Editing an Antibody Fv Against Trypanosoma Peroxin-14

The target was Peroxin-14 from Trypanosoma: GAMAWPEESEKRKRVSSAVQFLHDSRVKITPAANKIQFLKSKGLTTEEVCEAFEKAGQTIPLDEIKKIMN

The starting Fv, numbered sequentially along each chain, was: VH: QVQLVESGGGLVKPGGSLRLSCAASGFTFGDSFRSWVRQAPGKGLEWVGRISLLPGYGTTDYAAPVKGRFTFSRDDSKNTLYLQMSSLKTEDTALYYCTTEIFDVSSIADLESYWGQGTLVTVSS VL: DIQMTQSPSSLSASVGDRVTITCRASQSIDNDLNWYQQKPGKAPKFLIYAASRLAGGVPSRFRGSGSGTDFTLTISSLQPEDFATYYCQQDDYGSSTFGQGTKVEIK

The two are predicted to dock like this:
């Protein structure tokens, strides 16, 4: 059965889609700043962006993410 | 709804130039990769080049047969991408499709692809 | 550049048949492989991306499989509307290459 509130379900969708975006080979070679700006433009929070990069196995310094998200 | 409309094709002599246009609606420039793919009469599909339109990024890649002769440019106020073709050869004769790949972080599919109807370029003496 | 070789170049099959089309890359492309369907006079239609993921609205009788260098598009039960030419495409960061196409004719 469902284990999450509606807003948590939407967070999981955004993060899953972001991970798929980050796995695209053409996106992998795109500078991190541009990938973060894209995800920001789609409404992801800083936490969601961090989780997406972590799940995609791509190490990005948290302070770099924060600078672009602010 | 995403729509792509190509224009600018026509008849040109070898050595000549043409500028193709790809006018887009229904998405933001920063959401996509945009490509040109051509198809010579009775032949298969051939990739021509791609531009990344992710925010603040504009890297271009071209197929070897066209590198140095074809160049992307854009007019963001018209939501239009251009393909400037120069030093045209008879081998460039083809129907030129504009295509876009859009990442949709709100959908389960995650990647969508849209194609225009094509614009015909004929390079003949 | 990566060369993409499709087989067969053409085939004839009956409605209800299982159809298999293969695509071989000249070097490993992981799963960076798309499939397209093109009917005469029409723009290509996006079928499969990332080797095995169905595009939106594509019937489940279409299945993509493979990784590395060998890829397969399978149509599990051919329908009359599946008459078309099918293309694989390697789509990588620096370049992209289409296979030469496979024409599927309905008997």
């Amino acid at each position: 059965g469902a284990m999450a509130w509606p807003e948590e379900s939407e967070k999981r969708k955004r993060v899953s889609s972001a991970v798929q975006f980050l796995h695209d080979s053409r996106v992998k070679i795109t500078p991190a700043a541009n990938k973060i700006q894209f995800l920001k433009s789609k409404g992801l929070t800083t936490e969601e962006v961090c989780e997406a990069f972590e799940k995609a196995g791509q190490t990005i310094p948290l302070d770099e993410i924060k600078k672009i998200m602010n | 709804q995403v729509q792509l409309v190509e224009s600018g094709g026509g008849l040109v002599k070898p050595g000549g130039s043409l500028r193709l246009s790809c006018a887009a609606s229904g998405f933001t420039f920063g959401d996509s990769f945009r490509s040109w793919v051509r198809q010579a009469p009775g032949k298969g599909l051939e990739w021509v080049g791609r531009i990344s339109l992710l925010p603040g990024y504009g890297t271009t890649d071209y197929a070897a047969p066209v590198k140095g002769r074809f160049t992307f440019s854009r007019d963001d106020s018209k939501n239009t991408l251009y393909l400037q073709m120069s030093s045209l050869k008879t081998e460039d004769t083809a129907l030129y499709y504009c295509t876009t790949e859009i990442f949709d972080v709100s959908s389960i599919a995650d990647l969508e692809s849209y194609w225009g109807q094509g614009t015909l370029v004929t390079v003949s003496s | 550049d990566i060369q993409m070789t499709q087989s067969p170049s053409s085939l004839s099959a009956s409605v209800g048949d299982r159809v298999t089309i293969t695509c071989r890359a000249s070097q490993s492309i992981d799963n960076d492989l798309n499939w397209y369907q093109q009917k005469p006079g029409k723009a290509p239609k996006f079928l499969i991306y990332a080797a095995s993921r169905l595009a939106g609205g594509v019937p489940s009788r279409f299945r993509g499989s493979g990784s590395g260098t060998d890829f397969t598009l399978t149509i599990s039960s051919l329908q009359p509307e599946d008459f078309a030419t099918y293309y694989c495409q390697q789509d990588d960061y620096g370049s992209s290459t289409f296979g030469q196409g496979t024409k599927v004719e309905i008997k």

Nothing was measured in the lab; every structure and every effect on binding was a computed prediction.

Round 1 made heavy-chain S52R, E101F and V105F in the starting design, the first parent. S52, in CDR-H2, had no stable contact. In CDR-H3, E101 formed a salt bridge with target R26 and V105 grazed target K42. All told, the variant was predicted to bind more strongly, and it became the parent. R52 hydrogen-bonded to the backbone of target R26 and lay against I29, while F101 rested on R26. F105 settled among target S17, A18, F21, F38, L39, K42 and L44, and its backbone bonded to K13, as did heavy-chain S107 and D110. Filling this largely hydrophobic pocket probably helped, although no edit was tested alone.

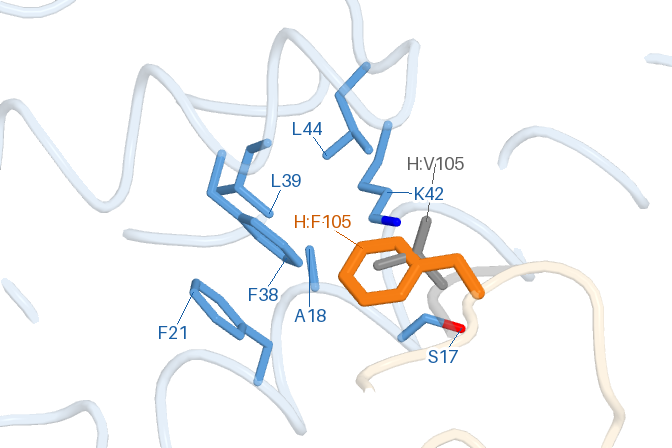
Heavy-chain V105F among target F21, F38, L39 and L44, with the old side chain gray, the new one orange and target residues blue. Here and below, any dashes link polar atoms that lie close in one sampled model; the description keeps to bonds found in a majority of the models.

Round 2 combined heavy-chain P55A with the reversions F101E and F105V. P55 lay against target F38 and made a backbone hydrogen bond to N34; the phenylalanines covered target R26 and filled the pocket. Binding-wise, the variant was predicted to be severely impaired. No reliable complex emerged. Losing both aromatic rings along with proline's rigidity may have left too little to anchor the loops.

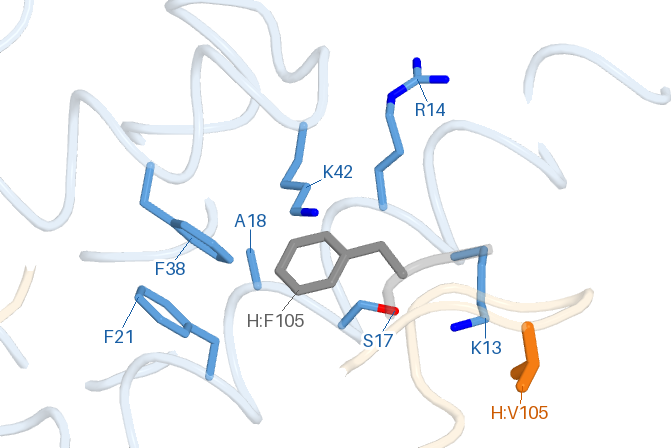
Heavy-chain F105V laid onto the parent's pose, near target S17, F21, F38 and K42.

Round 3 paired heavy-chain F103D with light-chain D92W. F103, in CDR-H3, contacted target F21, D24, V27 and F38, whereas D92, in CDR-L3, only brushed target S25 and R26. Applied to this binder, the pair was predicted to be highly detrimental. The variant could not be placed with confidence. Aspartate would bring a charge onto a hydrophobic patch and close to the acidic target D24, though the bulky tryptophan may also have interfered.

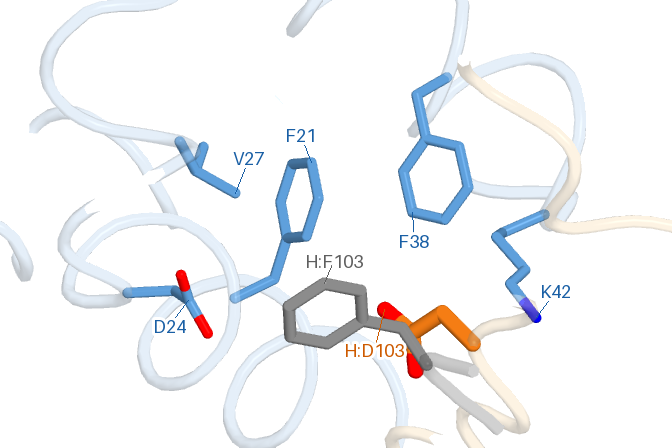
Heavy-chain F103D with target F21, D24, V27 and F38.

Round 4 introduced heavy-chain G56A and F105T. The backbone of G56, in CDR-H2, hydrogen-bonded to target N34, and F105 occupied the pocket. Predicted affinity fell far below the parent's, with no dependable binding geometry. Threonine is short and partly polar, so it probably left the pocket underfilled. The alanine's share in the loss was unknown.

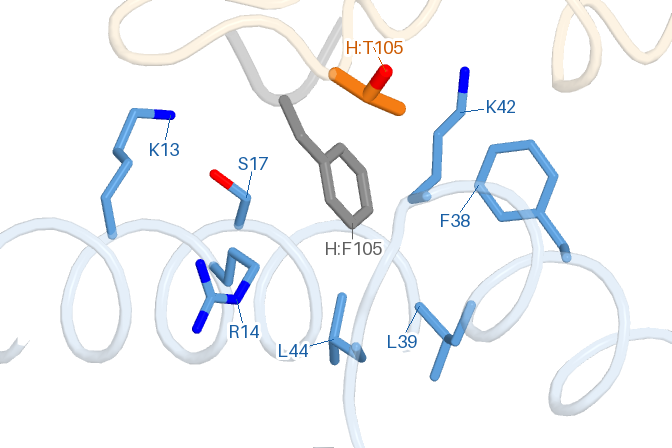
Heavy-chain F105T laid onto the parent's pose, near target F38, L39, K42 and L44.

Round 5 made heavy-chain F33L, G56K and F103Y. F33, in CDR-H1, rested on target R26 and V27, G56 bonded to target N34, and F103 covered the patch around target F21. Once these edits were made, the binder was expected to grip far more loosely. Y103 gained a hydrogen bond to target D24, but both it and L33 lost V27, and K56 found no lasting partner. Heavy-chain P55 also lost target N34 and F38, and L54 left F21. The new bond apparently could not repay the disturbed packing.

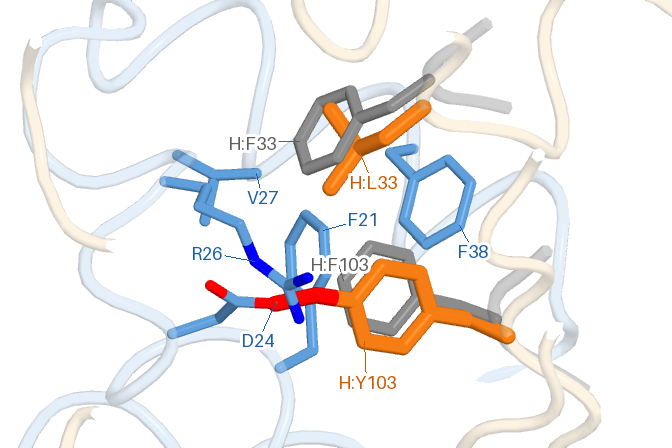
Heavy-chain F103Y and F33L with target F21, D24, R26, V27 and F38.

Round 6 joined heavy-chain G56N and F105L with light-chain R53N. Besides the N34 bond of G56 and the pocket contacts of F105, this involved R53 of CDR-L2, which lay along target Q20. All told, the variant was predicted to bind much more weakly, and its position on the target was uncertain. Leucine is hydrophobic but lacks phenylalanine's broad, flat ring, which the pocket may need. Either asparagine could also have contributed.

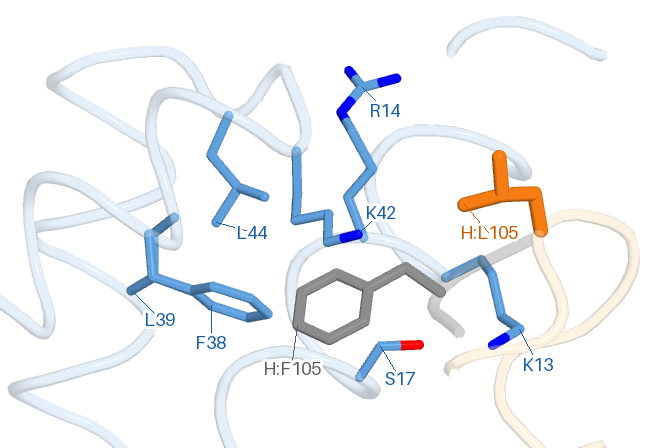
Heavy-chain F105L laid onto the parent's pose, near target F38, L39, K42 and L44.

Round 7 tested heavy-chain Y57M and F103V. Y57, in CDR-H2, lay across target T30, P31 and N34, and F103 spanned target F21, D24, V27 and F38. Binding-wise, the modelled variant was badly impaired, yielding no trustworthy complex. Both replacements were nonpolar, which suggested that ring size and shape mattered at one or both sites.

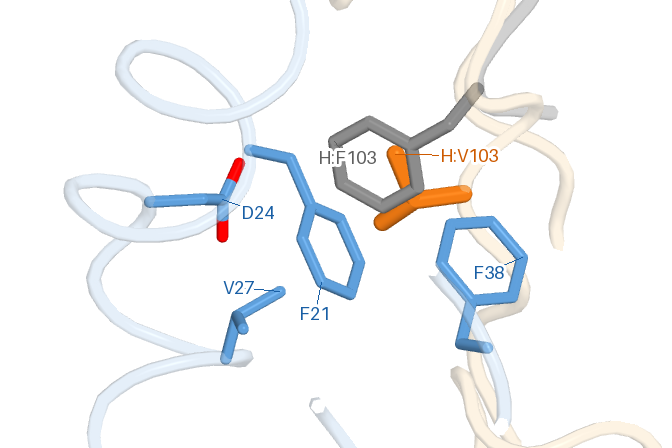
Heavy-chain F103V with target F21, D24, V27 and F38.

Round 8 made heavy-chain I108A and light-chain D92E. I108, in CDR-H3, only skimmed target K13, and D92 was similarly peripheral to target S25 and R26. Applied to this binder, the edits were predicted to be roughly neutral, and the parent was kept. Both new residues made the same faint contacts, so there was probably little to gain or lose.

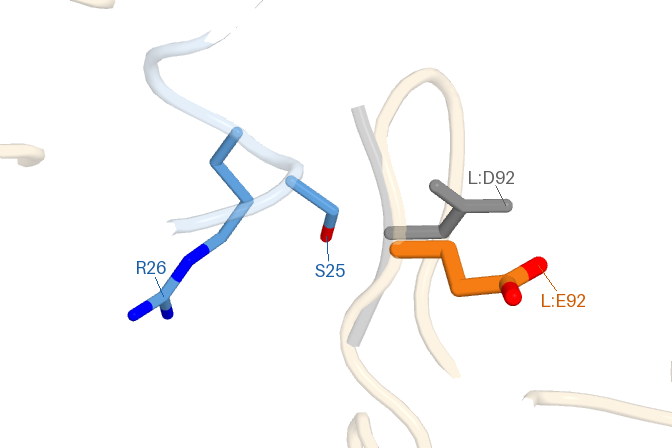
Light-chain D92E beside target S25 and R26.

Round 9 brought together heavy-chain D110E and light-chain D91E and Y93F. D110, in CDR-H3, formed a salt bridge with target K13, hydrogen-bonded to S17 and touched Q20. In CDR-L3, D91 formed a salt bridge with target R26 and Y93 leaned on I29. Computed affinity dropped far below the parent's, and no convincing arrangement was found. Glutamate keeps aspartate's charge but reaches farther, so these conservative edits may have misaligned the polar contacts. The lost tyrosine hydroxyl was not tested separately.

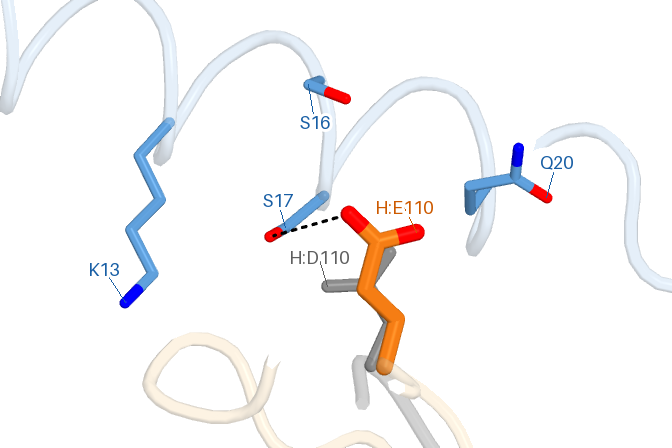
Heavy-chain D110E with target K13, S17 and Q20.

Round 10 made heavy-chain S106G and light-chain A50Y and Y93S. Neither S106, in CDR-H3, nor A50, in CDR-L2, had a persistent contact, while Y93 touched target I29. Once the edits were made, the binder was expected to grip more tightly, and all were carried forward. Y50 lay against target Q20 and D24 and hydrogen-bonded to D24. The G106 backbone bonded to target S17, and S93 still reached I29. Heavy-chain D110 gained a bond to target Q20, while the bonds to K13 from heavy-chain F105, S107 and D110 disappeared. The added tyrosine surface and a more flexible CDR-H3 plausibly outweighed those losses.

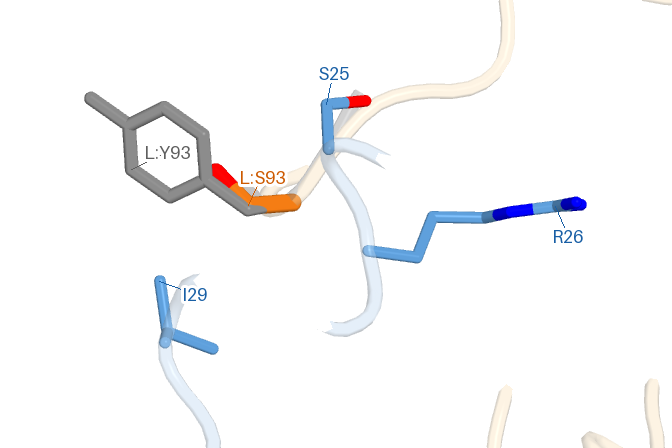
Light-chain Y93S with target S25, R26 and I29.

Round 11 combined heavy-chain G30M and L111I with light-chain D91Q. G30, in CDR-H1, and L111, in CDR-H3, made only glancing contact with target F38 and R26, respectively; D91 held the salt bridge to R26. All told, the variant was predicted to bind more weakly. M30 and I111 made no lasting contact, and Q91 kept a hydrogen bond to target R26 without the charge pairing. Heavy-chain R50 now sat close to that like-charged arginine, and the bonds from heavy-chain G106 to target S17 and D110 to Q20 were lost. Uncompensated positive charge was a likely cause.

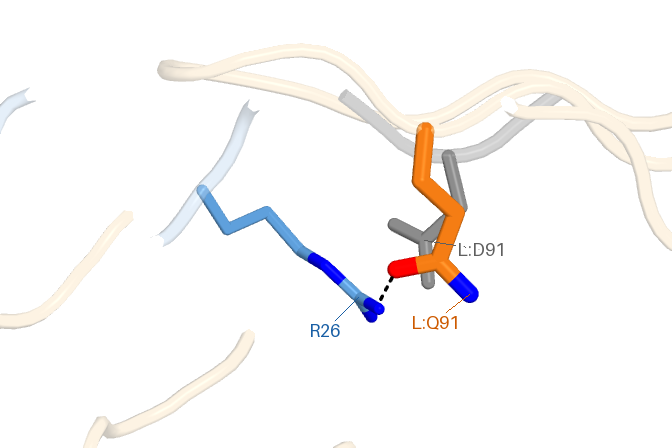
Light-chain D91Q beside target R26.

Round 12 paired heavy-chain G56L with light-chain G94S. G56 offered its backbone bond to target N34, and G94, in CDR-L3, had no regular partner. Binding-wise, the variant was predicted to be improved, and it became the parent. L56 settled against target F21 and F38, while heavy-chain L54 gave up those residues and T30, and the heavy-chain Y57 backbone bonded to T30. S94 still had no partner, so a repacked CDR-H2 was the likelier explanation. Leucine may suit this aromatic surface better than small alanine or polar lysine and asparagine, although those had come with edits to heavy-chain F103 or F105.

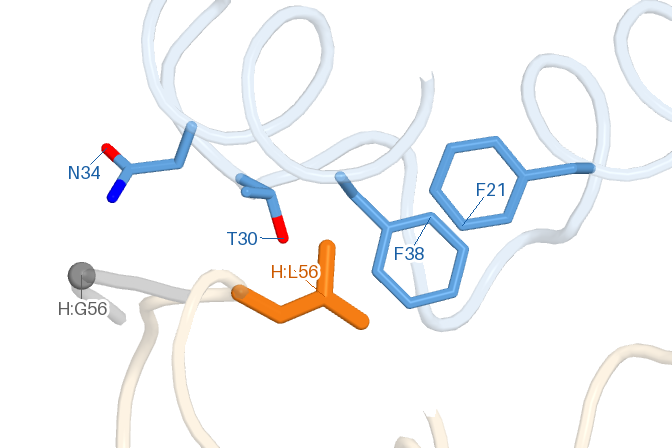
Heavy-chain G56L with target F21, T30, N34 and F38, the old binder laid onto the new pose.

Round 13 made heavy-chain F103V and D104S. F103 now contacted target F21 and F38 and made a backbone hydrogen bond to K42; its neighbour D104 had no stable contact. Applied to this binder, the pair was predicted to be strongly detrimental, leaving the complex poorly defined. With F103V now in two such variants, the missing ring was the main suspect, though D104 might have supported the loop.

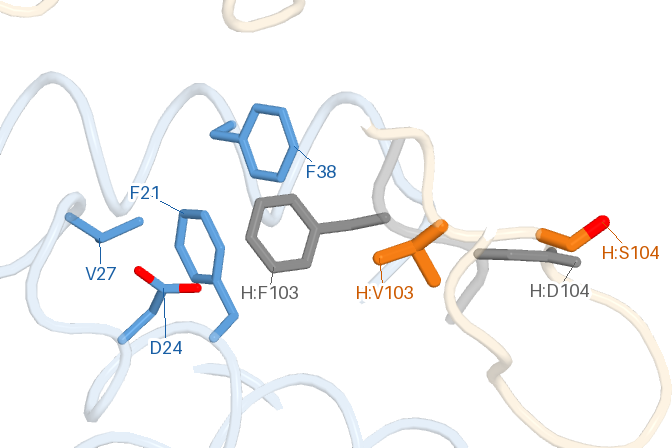
Heavy-chain F103V and D104S laid onto the parent's pose, near target F21, D24, V27 and F38.

Round 14 introduced heavy-chain L53P and L111F. L53, in CDR-H2, did not consistently reach the target, and L111 grazed target R26. Predicted affinity decreased sharply relative to the parent. P53 met target F38 and F111 met S17 and Q20, but heavy-chain Y57, G106 and D110 lost their bonds to target T30, S17 and Q20, respectively. Like charges also approached: heavy-chain R50 to target R26, and light-chain D32 to target D24. The larger ring may have crowded out a well-fitted polar network.

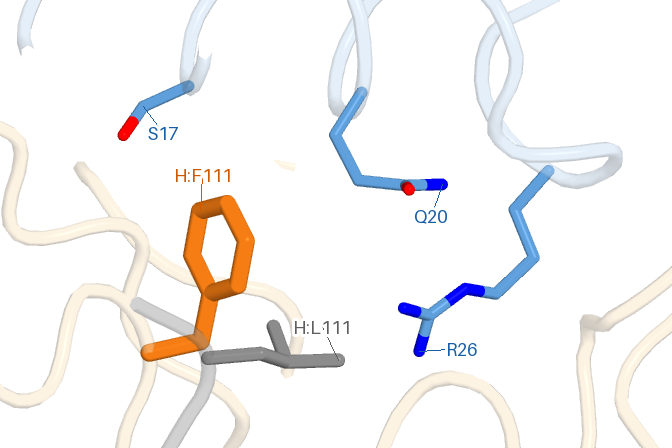
Heavy-chain L111F with target S17, Q20 and R26.

Round 15 made heavy-chain Y57E and light-chain Y50D and D91F. Y57 lay on target P31 and N34 with a backbone bond to T30, Y50 engaged target Q20 and D24, and D91 paired with target R26. Once these edits were made, the binder was expected to grip more loosely. E57 kept only the backbone bond, D50 faced the like-charged target D24, and F91 touched R26 without a salt bridge. Heavy-chain D110 also lost its bond to target Q20. Reduced packing and poorer charge matching probably both contributed.

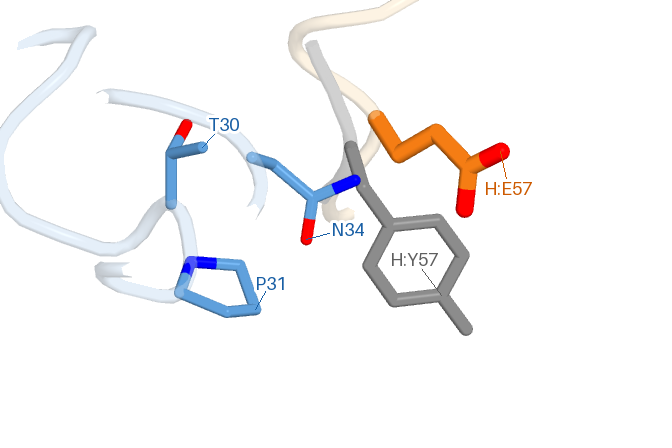
Heavy-chain Y57E with target T30, P31 and N34.

Round 16 combined heavy-chain L53P and P55L with light-chain N31S. P55 contacted target Q37 and F38 and bonded to N34 through its backbone; L53 and the CDR-L1 residue N31 had no steady partners. All told, the variant was predicted to bind about as well as the parent, which was retained. L55 reproduced proline's contacts, P53 reached target F38, and S31 stayed unengaged. Heavy-chain Y57 again lost its bond to target T30, but the S17 and Q20 bonds survived. This pointed to L111F as the more damaging edit in round 14, without proving it.

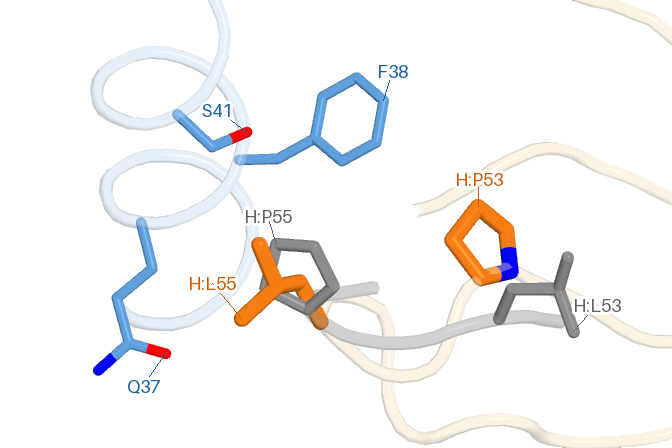
Heavy-chain P55L and L53P with target Q37, F38 and S41.

Round 17 paired heavy-chain F103L with light-chain Y50I. F103 rested on target F21 and F38, and Y50 lay against target Q20 and hydrogen-bonded to D24. Binding-wise, the variant was predicted to be greatly impaired, with no credible placement on the target. Leucine probably matched the aromatic patch less well, and isoleucine could not supply tyrosine's hydrogen bond.

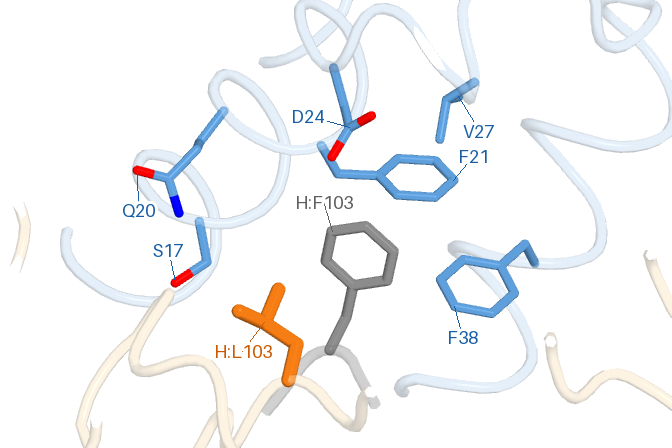
Heavy-chain F103L laid onto the parent's pose, near target F21, D24, V27 and F38.

Round 18 made heavy-chain D110N and light-chain Y49L. D110 hydrogen-bonded to target S17 and Q20, while Y49, a framework residue, brushed target Q20. Applied to this binder, the edits were predicted to be detrimental. N110 bonded to the side chain and backbone of target S17 but merely touched Q20, and heavy-chain G106 lost its S17 bond. L49 remained peripheral. Asparagine's amide may have rearranged a network better served by a carboxylate, although the framework edit could have played a part.

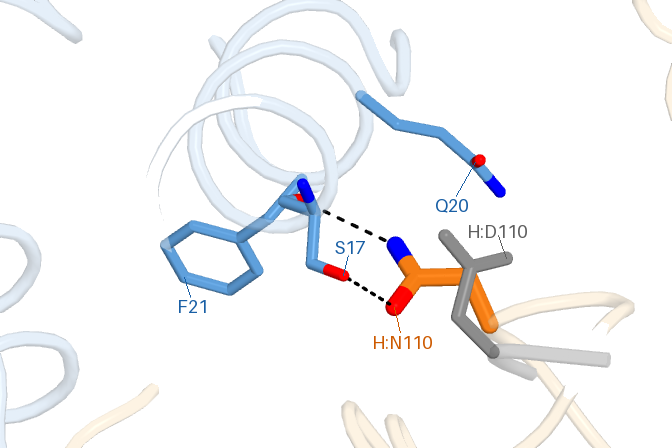
Heavy-chain D110N with target S17, Q20 and F21.

The best design came from round 12 and was predicted to bind far better than the start, with a confidently modelled interface. It carried heavy-chain S52R, G56L, E101F, V105F and S106G and light-chain A50Y, Y93S and G94S.

Its sequence was: VH: QVQLVESGGGLVKPGGSLRLSCAASGFTFGDSFRSWVRQAPGKGLEWVGRIRLLPLYGTTDYAAPVKGRFTFSRDDSKNTLYLQMSSLKTEDTALYYCTTFIFDFGSIADLESYWGQGTLVTVSS VL: DIQMTQSPSSLSASVGDRVTITCRASQSIDNDLNWYQQKPGKAPKFLIYYASRLAGGVPSRFRGSGSGTDFTLTISSLQPEDFATYYCQQDDSSSSTFGQGTKVEIK

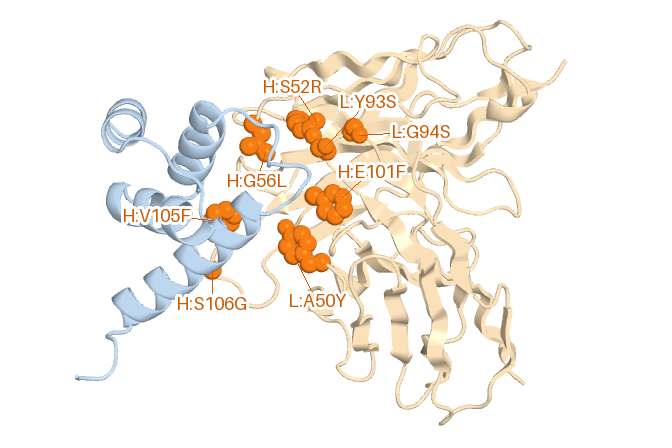
The final complex, with the target pale blue, the binder pale orange and side chains that differ from the start as orange spheres.

Because edits always came in groups, the preferences at single positions remained inferences. Above all, the predictions favored hydrophobic coverage of target F21 and F38, with phenylalanine at heavy-chain 103 and 105 and leucine at 56. Every variant that replaced either phenylalanine fared far worse. Heavy-chain 55 accepted proline or leucine, and tyrosine at 57 covered target P31 and N34.

Around target R26, the predictions favored heavy-chain F33 and F101 for packing, heavy-chain R52 for a bond to the target backbone, and light-chain D91 for the salt bridge. Along target S17, Q20 and D24, they favored glycine at heavy-chain 106, aspartate at heavy-chain 110 and tyrosine at light-chain 50, with light-chain R53 beside Q20; the bonds to target K13 appeared dispensable. They disfavored shrinking the central aromatic residues, lengthening or neutralizing those two aspartates, placing an acid beside target D24, and adding bulk at heavy-chain 111.